A tyrosine on a loop of the target, a DUF1203 domain-containing protein, sits where both ends of a 70-residue minibinder meet its central loop. All structures and binding outcomes here are computed, and none of these binders has been made or measured.

Target sequence: MTYRIRGLDPAQFADRFAMDGDALAATLSQRLTAPDEGYYPCRVSLKDAAPGEDVLLTNFTNHDPATPYRNAFAIYVRKNADEPAEFVDSLPPVLRGRPIALRGYSADGCLHRAALALADDVDPAIRALLDDPQIAYIDAHNAAYGCFAARVERYEGV

Starting binder: GLPTLEELVKFFEENQNSGEFTELFLEFMQKYGMDPDPEFLPELAKEYLKKYKAFLKTGDEKALLRLFSQ

Computed backbone of the complex, before any changes:
């Protein structure tokens, strides 16, 4: 079994990098500069921003089905992330070194099963969830903050 | 926003042996804007304490601080 993890399309955030002040705030967004210390995991490139890089903090709806399981939360996006990252059968940096809450959804967008994956357990936990045919996709969240990190899907190499 | 290394060390030094560590951990996390899923909280608290104890042995500040990144 093979899985794929893709970053978000940066086009949906591009106009916010051209905004400032009240216009930016109206999009439920803030801009900041990544410091030399700390981790600012981008949901487009699926890796941390480099020091000194412009980063958008924005409210993002990662799960919007016609069920009670809609979800939106703050995420980081790097200004310099020009295309979605792709990881096949491997973990991106944003899912490493921190506990990950894996939310396994059925095709109709209902939560079927959830698991807490500790730092070394994320890959095997993903595979265990995707062995269940009732799980159509997984949304991986930072377990401490609750923010969406990435979607995981079965991948057939097309 | 984010806790400093000094704030993290102070929190663990003051609270790591408390019988109420999980509750104190939640209060600390919420102070810094974290919103952990309640059903995972006991396991998260144990993992964070384990990582703090590993930090005391290794001095790996980046590994400890990464646990508190968004």

That tyrosine is the target's Tyr145. Next to it, target Ala144 pairs with the backbone of the binder's central loop. The binder's third helix covers a nonpolar target patch that includes Pro99, Ala101, Leu116 and Leu118, while its fourth helix and tail reach a more polar area around target Tyr39 and Arg98. Every mutation is in the binder, and each variant is built on the best design so far, initially the starting sequence.

## Variant 1: M34F and L44F

Binder Met34, in the central loop, rests on target Ala144 and Tyr145, and Leu44, in the third helix, lies against target Pro99, Leu116 and Ala143. With phenylalanine at both positions, predicted binding is much weaker. No reliable pose emerges, but the rigid rings may fit poorly where more adaptable side chains sat.

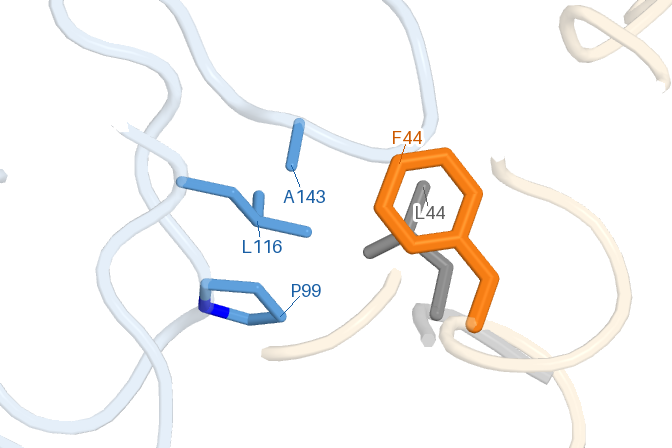
L44F is shown with the old side chain in gray, the new one in orange, and target Pro99, Leu116 and Ala143 in blue. Here and below, any dashes link polar atoms that lie close in one sampled model; the text counts only contacts that most of the models share.

## Variant 2: M34R and Q70V

Arginine replaces Met34 beside target Ala144, and valine replaces the binder's last residue, Gln70, which hydrogen-bonds to target Arg43 and Tyr76 and touches Tyr145. The variant scores below the start and cannot be placed with confidence. Either a charge on a nonpolar contact or the loss of glutamine's amide could be responsible.

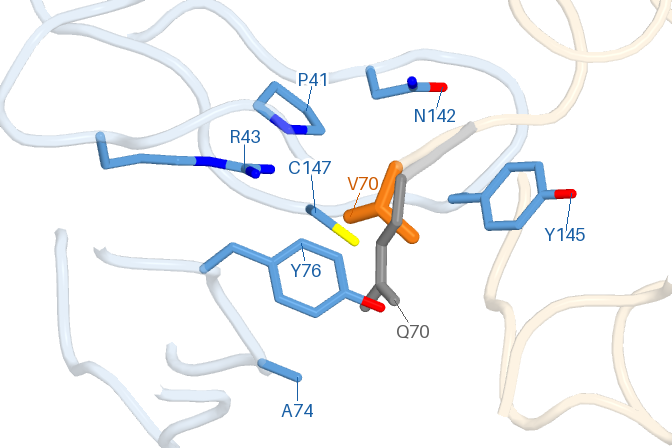
Q70V is shown among target Arg43, Tyr76 and Tyr145.

## Variant 3: E43W and L65V

The binder's Glu43 leans on target Leu116 from the third helix, while its Leu65, in the fourth, only grazes target Tyr39. Computed binding goes down. There is no dependable structure to explain this, though tryptophan is bulky and valine generally suits helices less well than leucine.

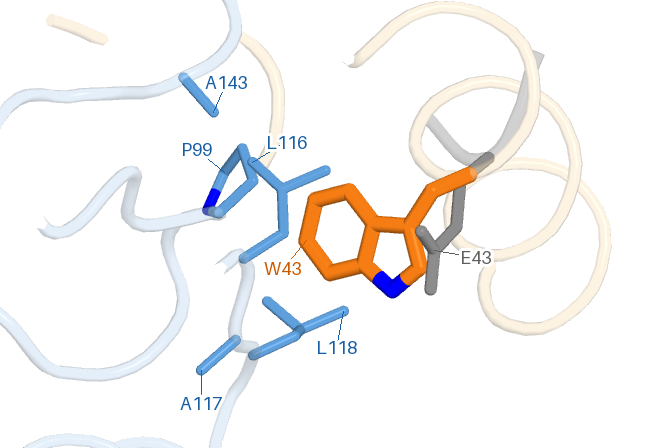
E43W appears beside target Leu116 and Leu118.

## Variant 4: M34Y and S69Q

Met34, over target Ala144 and Tyr145, changes along with the tail's Ser69, which touches target Tyr39 and hydrogen-bonds to Arg98 and, through its backbone, Asn142. By the model, this variant is less likely to bind. Its pose is uncertain, but both new side chains are larger and may crowd their surroundings.

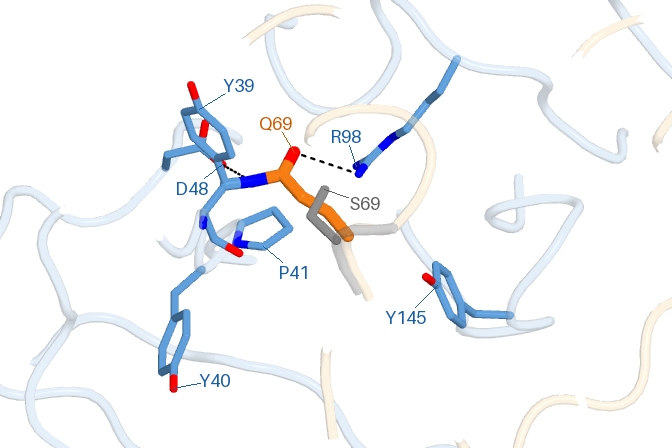
S69Q is drawn with target Tyr39 and Arg98.

## Variant 5: D35T and R66K

Binder Asp35 pairs backbone to backbone with target Ala144. In the fourth helix, Arg66 forms a salt bridge with target Asp48, bonds to the backbone of Pro93 and Arg96, and lies against Tyr39, Gly97 and Arg98. Predicted binding is about the same after both mutations, and neither is kept.

Thr35 adds a hydrogen bond to the target's Tyr145 backbone, while Lys66 keeps the Arg96 bond but loses those to Asp48 and Pro93. The salt bridge may be dispensable, or the gain may offset the losses.

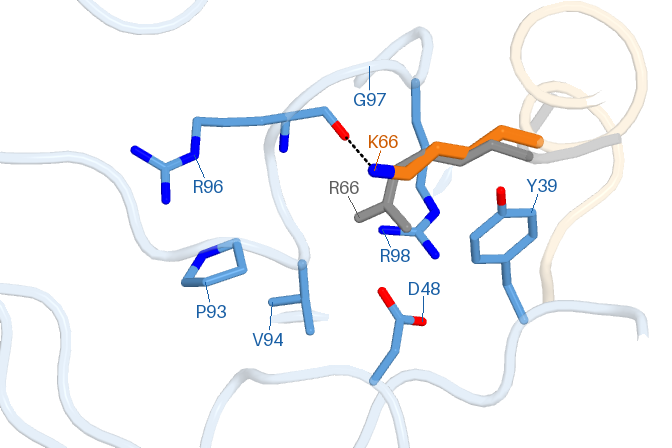
R66K is shown near target Asp48, Arg96 and Arg98.

## Variant 6: P38K and F40D

In the third helix, Pro38 has no steady partner on the target, whereas Phe40 covers target Ala101, Ala114, Ala115 and Leu116. Computed binding drops sharply. No trustworthy pose results, and a likely cause is the carboxylate facing a nonpolar patch, although P38K may contribute.

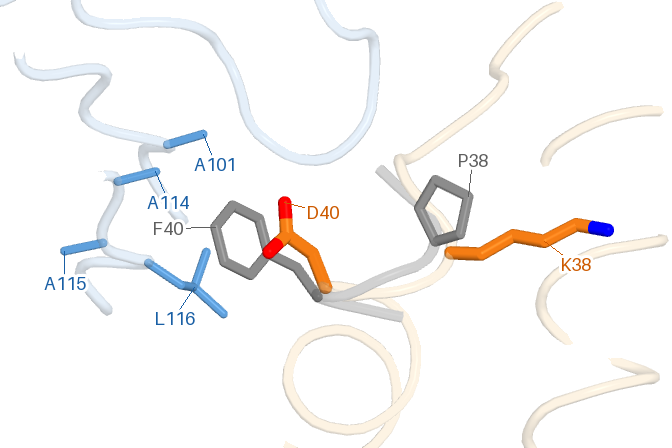
F40D and P38K are laid onto the earlier design's pose, by target Ala101 and Leu116.

## Variant 7: M34F and Q70V

Two mutations seen earlier are combined, altering Met34 at target Ala144 and Gln70 at target Tyr76. Predicted binding is weaker, and the placement is unreliable. The loss is smaller than when M34F came with L44F, which suggests that L44F costs more than Q70V.

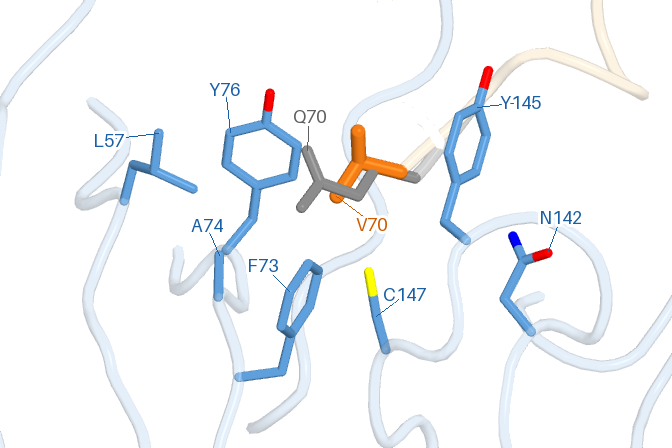
Q70V appears with target Ala74, Tyr76 and Cys147.

## Variant 8: F68Y and S69N

In the tail, Phe68 bonds through its backbone to target Tyr145, and Ser69 engages target Tyr39, Arg98 and Asn142. The variant scores about level with the start, which remains the best design so far.

Both new residues preserve these contacts, perhaps explaining the tolerance. Asn69 adds a bond to the Tyr39 backbone as binder Lys62 loses its bond to that tyrosine, and binder Tyr48 reaches target Ala144.

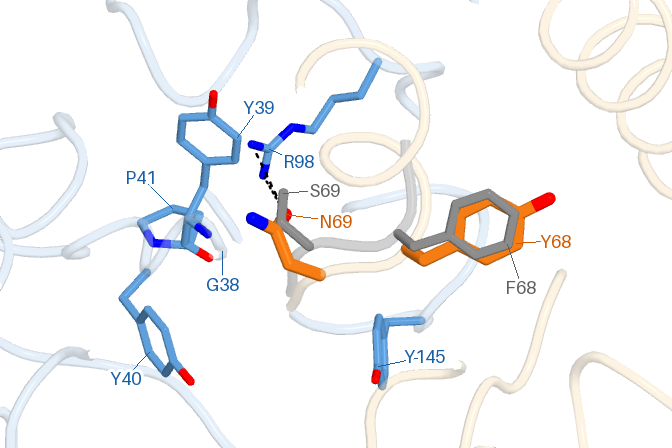
S69N and F68Y are shown with target Tyr39, Arg98 and Tyr145.

## Variant 9: L2W and G33M

Leu2, near the binder's N-terminus, rests against target Tyr145, which Gly33 in the central loop only brushes. Computed binding hardly moves, and the mutations are not retained. Trp2 lies on target Tyr40 instead, and Met33 still makes little contact, so the extra bulk seems to add little useful packing.

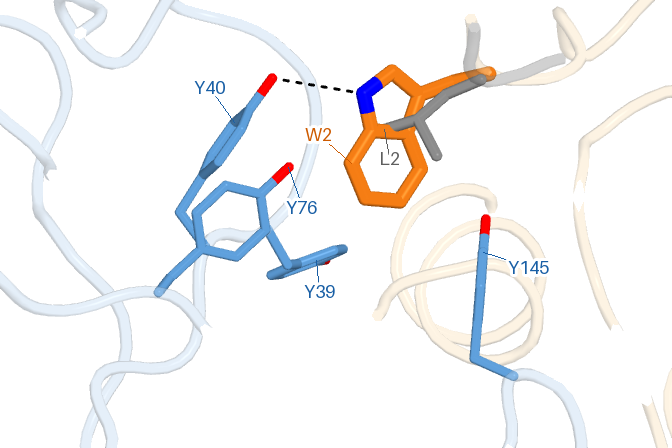
L2W is drawn beside target Tyr40 and Tyr145.

## Variant 10: E43F and S69V

Two polar binder residues become nonpolar: Glu43, on target Leu116, and Ser69, bonded to target Arg98. The model makes this variant less likely to bind and gives it no clear pose. Valine cannot form the side-chain hydrogen bonds available to serine or asparagine, which may matter, but the ring at 43 could also be at fault.

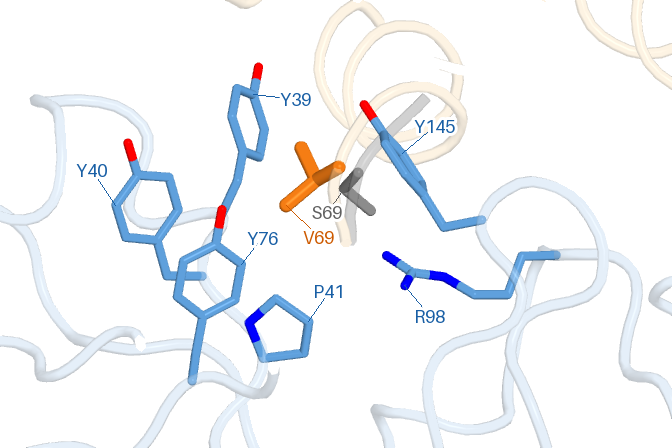
S69V is shown near target Tyr39 and Arg98.

## Variant 11: F40V and E43G

Both binder residues, Phe40 and Glu43, touch target Leu116, and both become smaller. Predicted binding is far weaker. Without a reliable pose the reason is an inference: valine would cover less of the nonpolar patch, and glycine would remove a contact and loosen the helix.

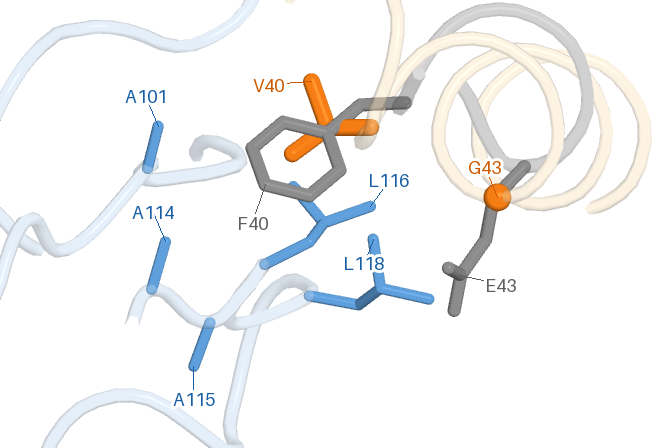
F40V and E43G appear over target Ala101, Leu116 and Leu118.

## Variant 12: F40S and E43Y

The same pair over target Leu116 changes again, with a ring removed at 40 and another added at 43. This scores below the start. The binder's position is unresolved, but a tyrosine one turn along the helix apparently cannot stand in for Phe40.

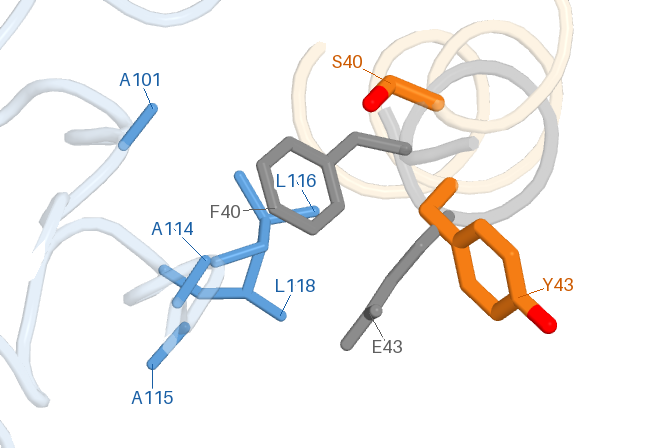
F40S and E43Y are drawn with target Ala101, Leu116 and Leu118.

## Variant 13: L2R and D37E

Binder Leu2 touches target Tyr145, and Asp37, just before the third helix, scarcely reaches target Arg103. Computed binding goes up greatly, and both mutations are carried forward in the new best design so far.

Arg2 settles against target Tyr40, while Glu37 still only skims Arg103, and binder Lys62 and Arg66 lose contacts with target Tyr39. These contacts do not explain so large a gain. Glutamate's longer reach toward a positive charge may help, as may arginine's attraction to an aromatic ring.

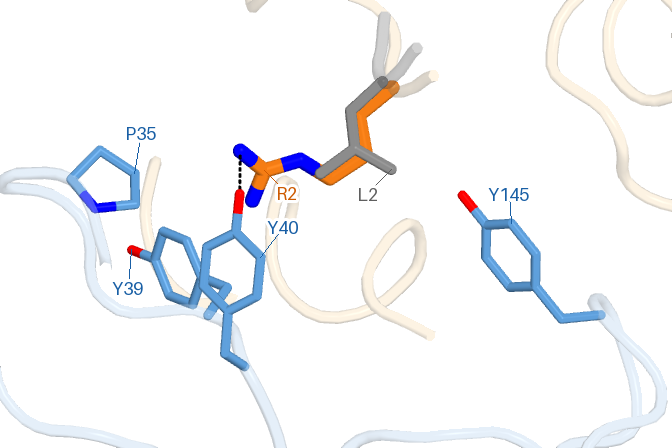
L2R is shown with target Tyr39, Tyr40 and Tyr145.

## Variant 14: D35K and F40Y

Binder Asp35 makes the backbone pairing with target Ala144, and Phe40 now sits on target Ala101, Ala115 and Leu116. Predicted binding is stronger with these mutations, so both are kept.

Lys35 preserves the pairing and lays its long side chain on target Phe73. The binder's new Tyr40 still covers Ala101 and Leu116, and its Leu67 meets target Arg98. Extra packing with the ring retained is a plausible explanation, though neither mutation is tried alone.

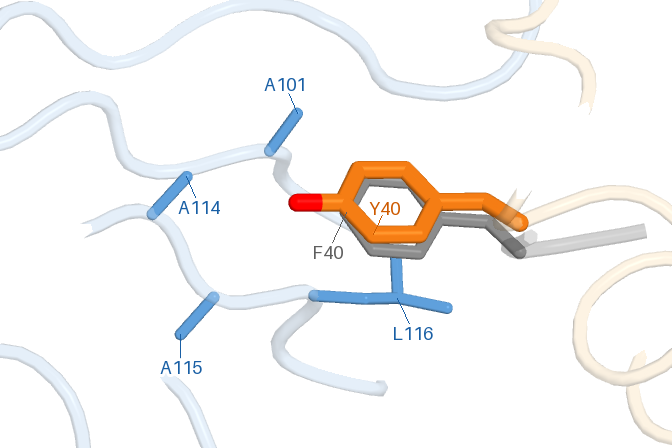
F40Y appears against target Ala101, Ala115 and Leu116.

## Variant 15: E47Y and R66K

Glu47, in the third helix, touches target Leu118, and binder Arg66 bridges to target Asp48 while lying on Gly97 and Arg98. The variant scores above the best design so far and takes its place.

Tyr47 stays on Leu118, now joined by binder Glu43. Lys66 gives up the salt bridge, touches target Tyr39 and Arg98, and bonds to the Arg96 backbone, while binder Leu67 leaves Arg98. Because R66K was part of a neutral pair earlier, the better match of a ring to leucine may be the main benefit, but this is not isolated.

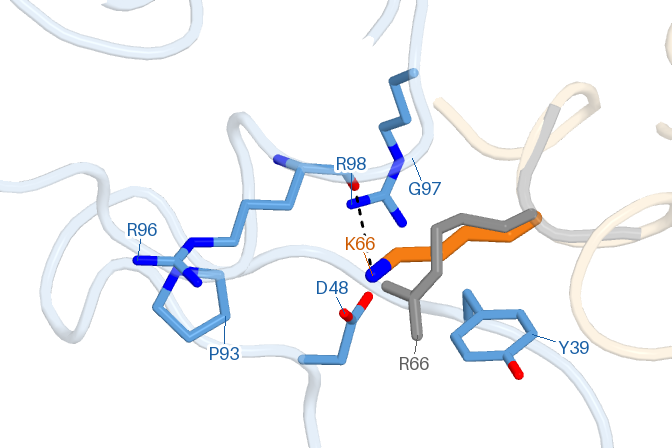
R66K is drawn among target Tyr39, Asp48, Arg96 and Arg98.

## Variant 16: M34Y and Y40S

The binder's Met34 lies on target Ala144 and Tyr145, and its Tyr40 on target Ala101 and Leu116. By the model, the variant is much less likely to bind than the best design so far.

Tyr34 keeps only Ala144, and Ser40 hardly reaches Leu116. Binder Met29 also leaves Ala144, Lys35 loses a backbone bond to Tyr145, and Gln70 trades a bond to target Ala74 for one to Tyr76. An uncovered patch and a disturbed loop probably both contribute.

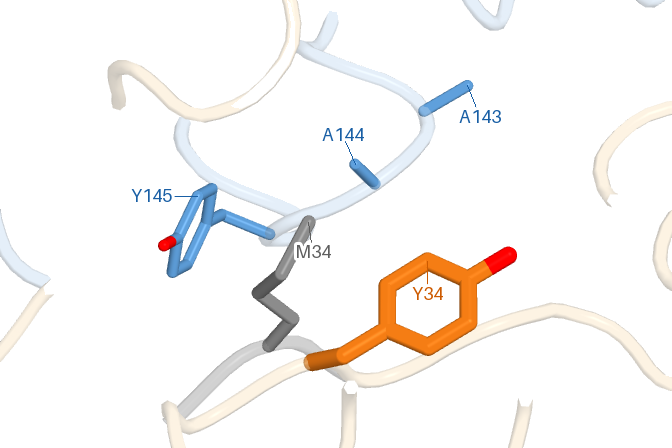
M34Y is shown beside target Ala143, Ala144 and Tyr145.

## Variant 17: Y40V and Y47W

Two binder tyrosines change: Tyr40, on target Ala101 and Leu116, and Tyr47, on target Leu118. Computed binding goes down steeply. Val40 touches only Leu116, although Trp47 adds target Pro99 and binder Leu44 gains target Ala144. Losing the ring at 40 seems the likelier cause, given the other variants that lack it.

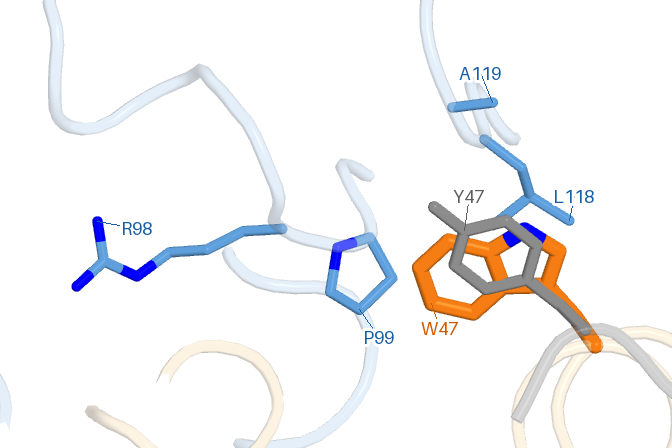
Y47W appears with target Pro99 and Leu118.

## Variant 18: E37W and F68M

In the best design so far, Glu37 forms a salt bridge with target Arg103, and the Phe68 backbone bonds to target Tyr145. Replacing both makes predicted binding much weaker.

Trp37 lies on Arg103 but cannot pair with its charge, and Met68 only grazes Tyr145. Binder Lys66 and Gln70 lose their bonds to the target backbone at Arg96 and Ala74. The drop may reflect both the missing charge pair and a loosened tail.

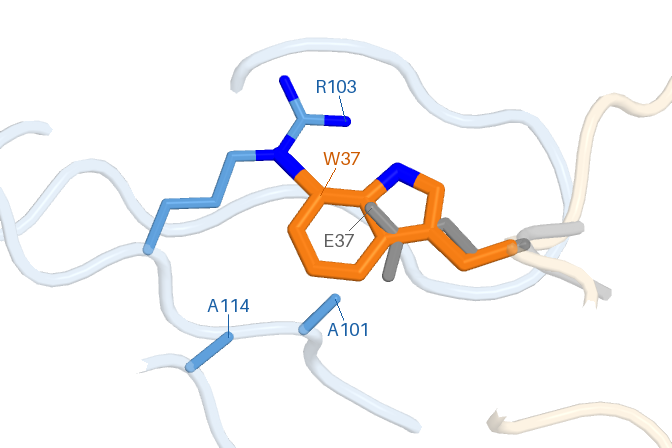
E37W is drawn near target Ala101, Arg103 and Ala114.

## Variant 19: Y48H and F68S

Tyr48, in the third helix, covers target Pro99 and Ala144, while binder Phe68 has its backbone bond to target Tyr145. The variant scores far below the best design so far, with no dependable pose. Smaller, more polar side chains may weaken the interface packing or the binder's own fold.

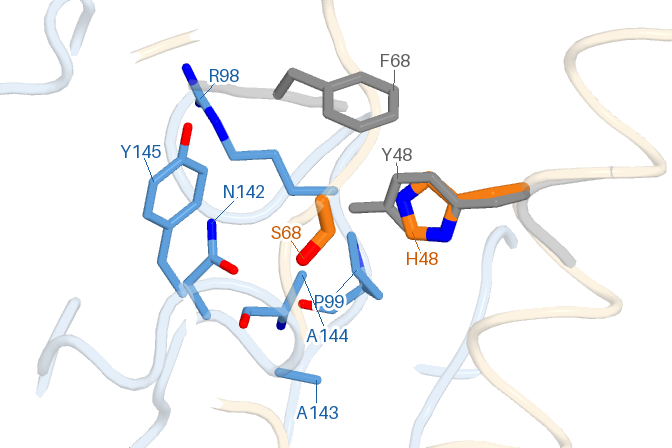
F68S and Y48H are laid onto the earlier design's pose, by target Pro99, Ala144 and Tyr145.

## The design and the site

The best design overall is variant 15, which carries L2R, D35K, D37E, F40Y, E47Y and R66K. Its predicted binding is far stronger than that of the start, and its interface is modelled with confidence.

Final binder: GRPTLEELVKFFEENQNSGEFTELFLEFMQKYGMKPEPEYLPELAKYYLKKYKAFLKTGDEKALLKLFSQ

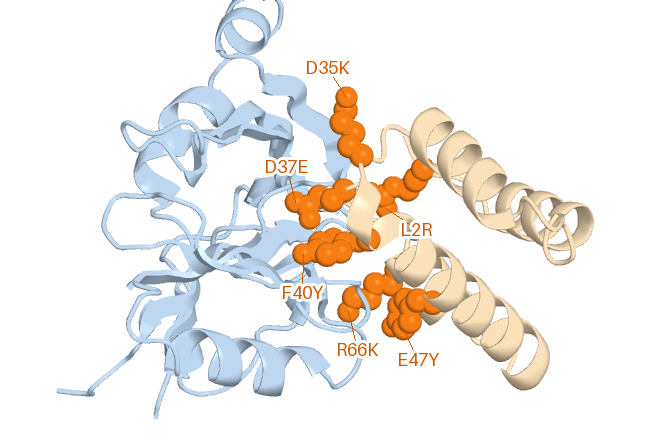
The whole final complex is shown with the target in pale blue, the binder in pale orange, and side chains that differ from the start as orange spheres.

Since mutations always come in pairs, preferences at single positions are inferred. On the third helix, the predictions favor an aromatic ring at binder position 40, over target Ala101 and Leu116. Every variant with aspartate, valine or serine there scores lower. Binder Leu44, Tyr47 and Tyr48 extend this cover across target Pro99 and Leu118, and no variant that replaces Glu43 with a ring or glycine keeps pace.

In the central loop, they favor methionine at 34 over rings or arginine, a backbone at 35 that pairs with target Ala144 and Tyr145, with lysine reaching Phe73, and glutamate at 37 facing target Arg103. Toward the binder's ends, they favor arginine at 2 against target Tyr40 and accept arginine or lysine at 66. The tail fares best in the model with an aromatic residue at 68, a compact polar one at 69 and glutamine at 70. The predictions argue against uncovering the nonpolar patch, crowding the target's Ala144 loop, or trading these polar contacts for hydrophobic side chains.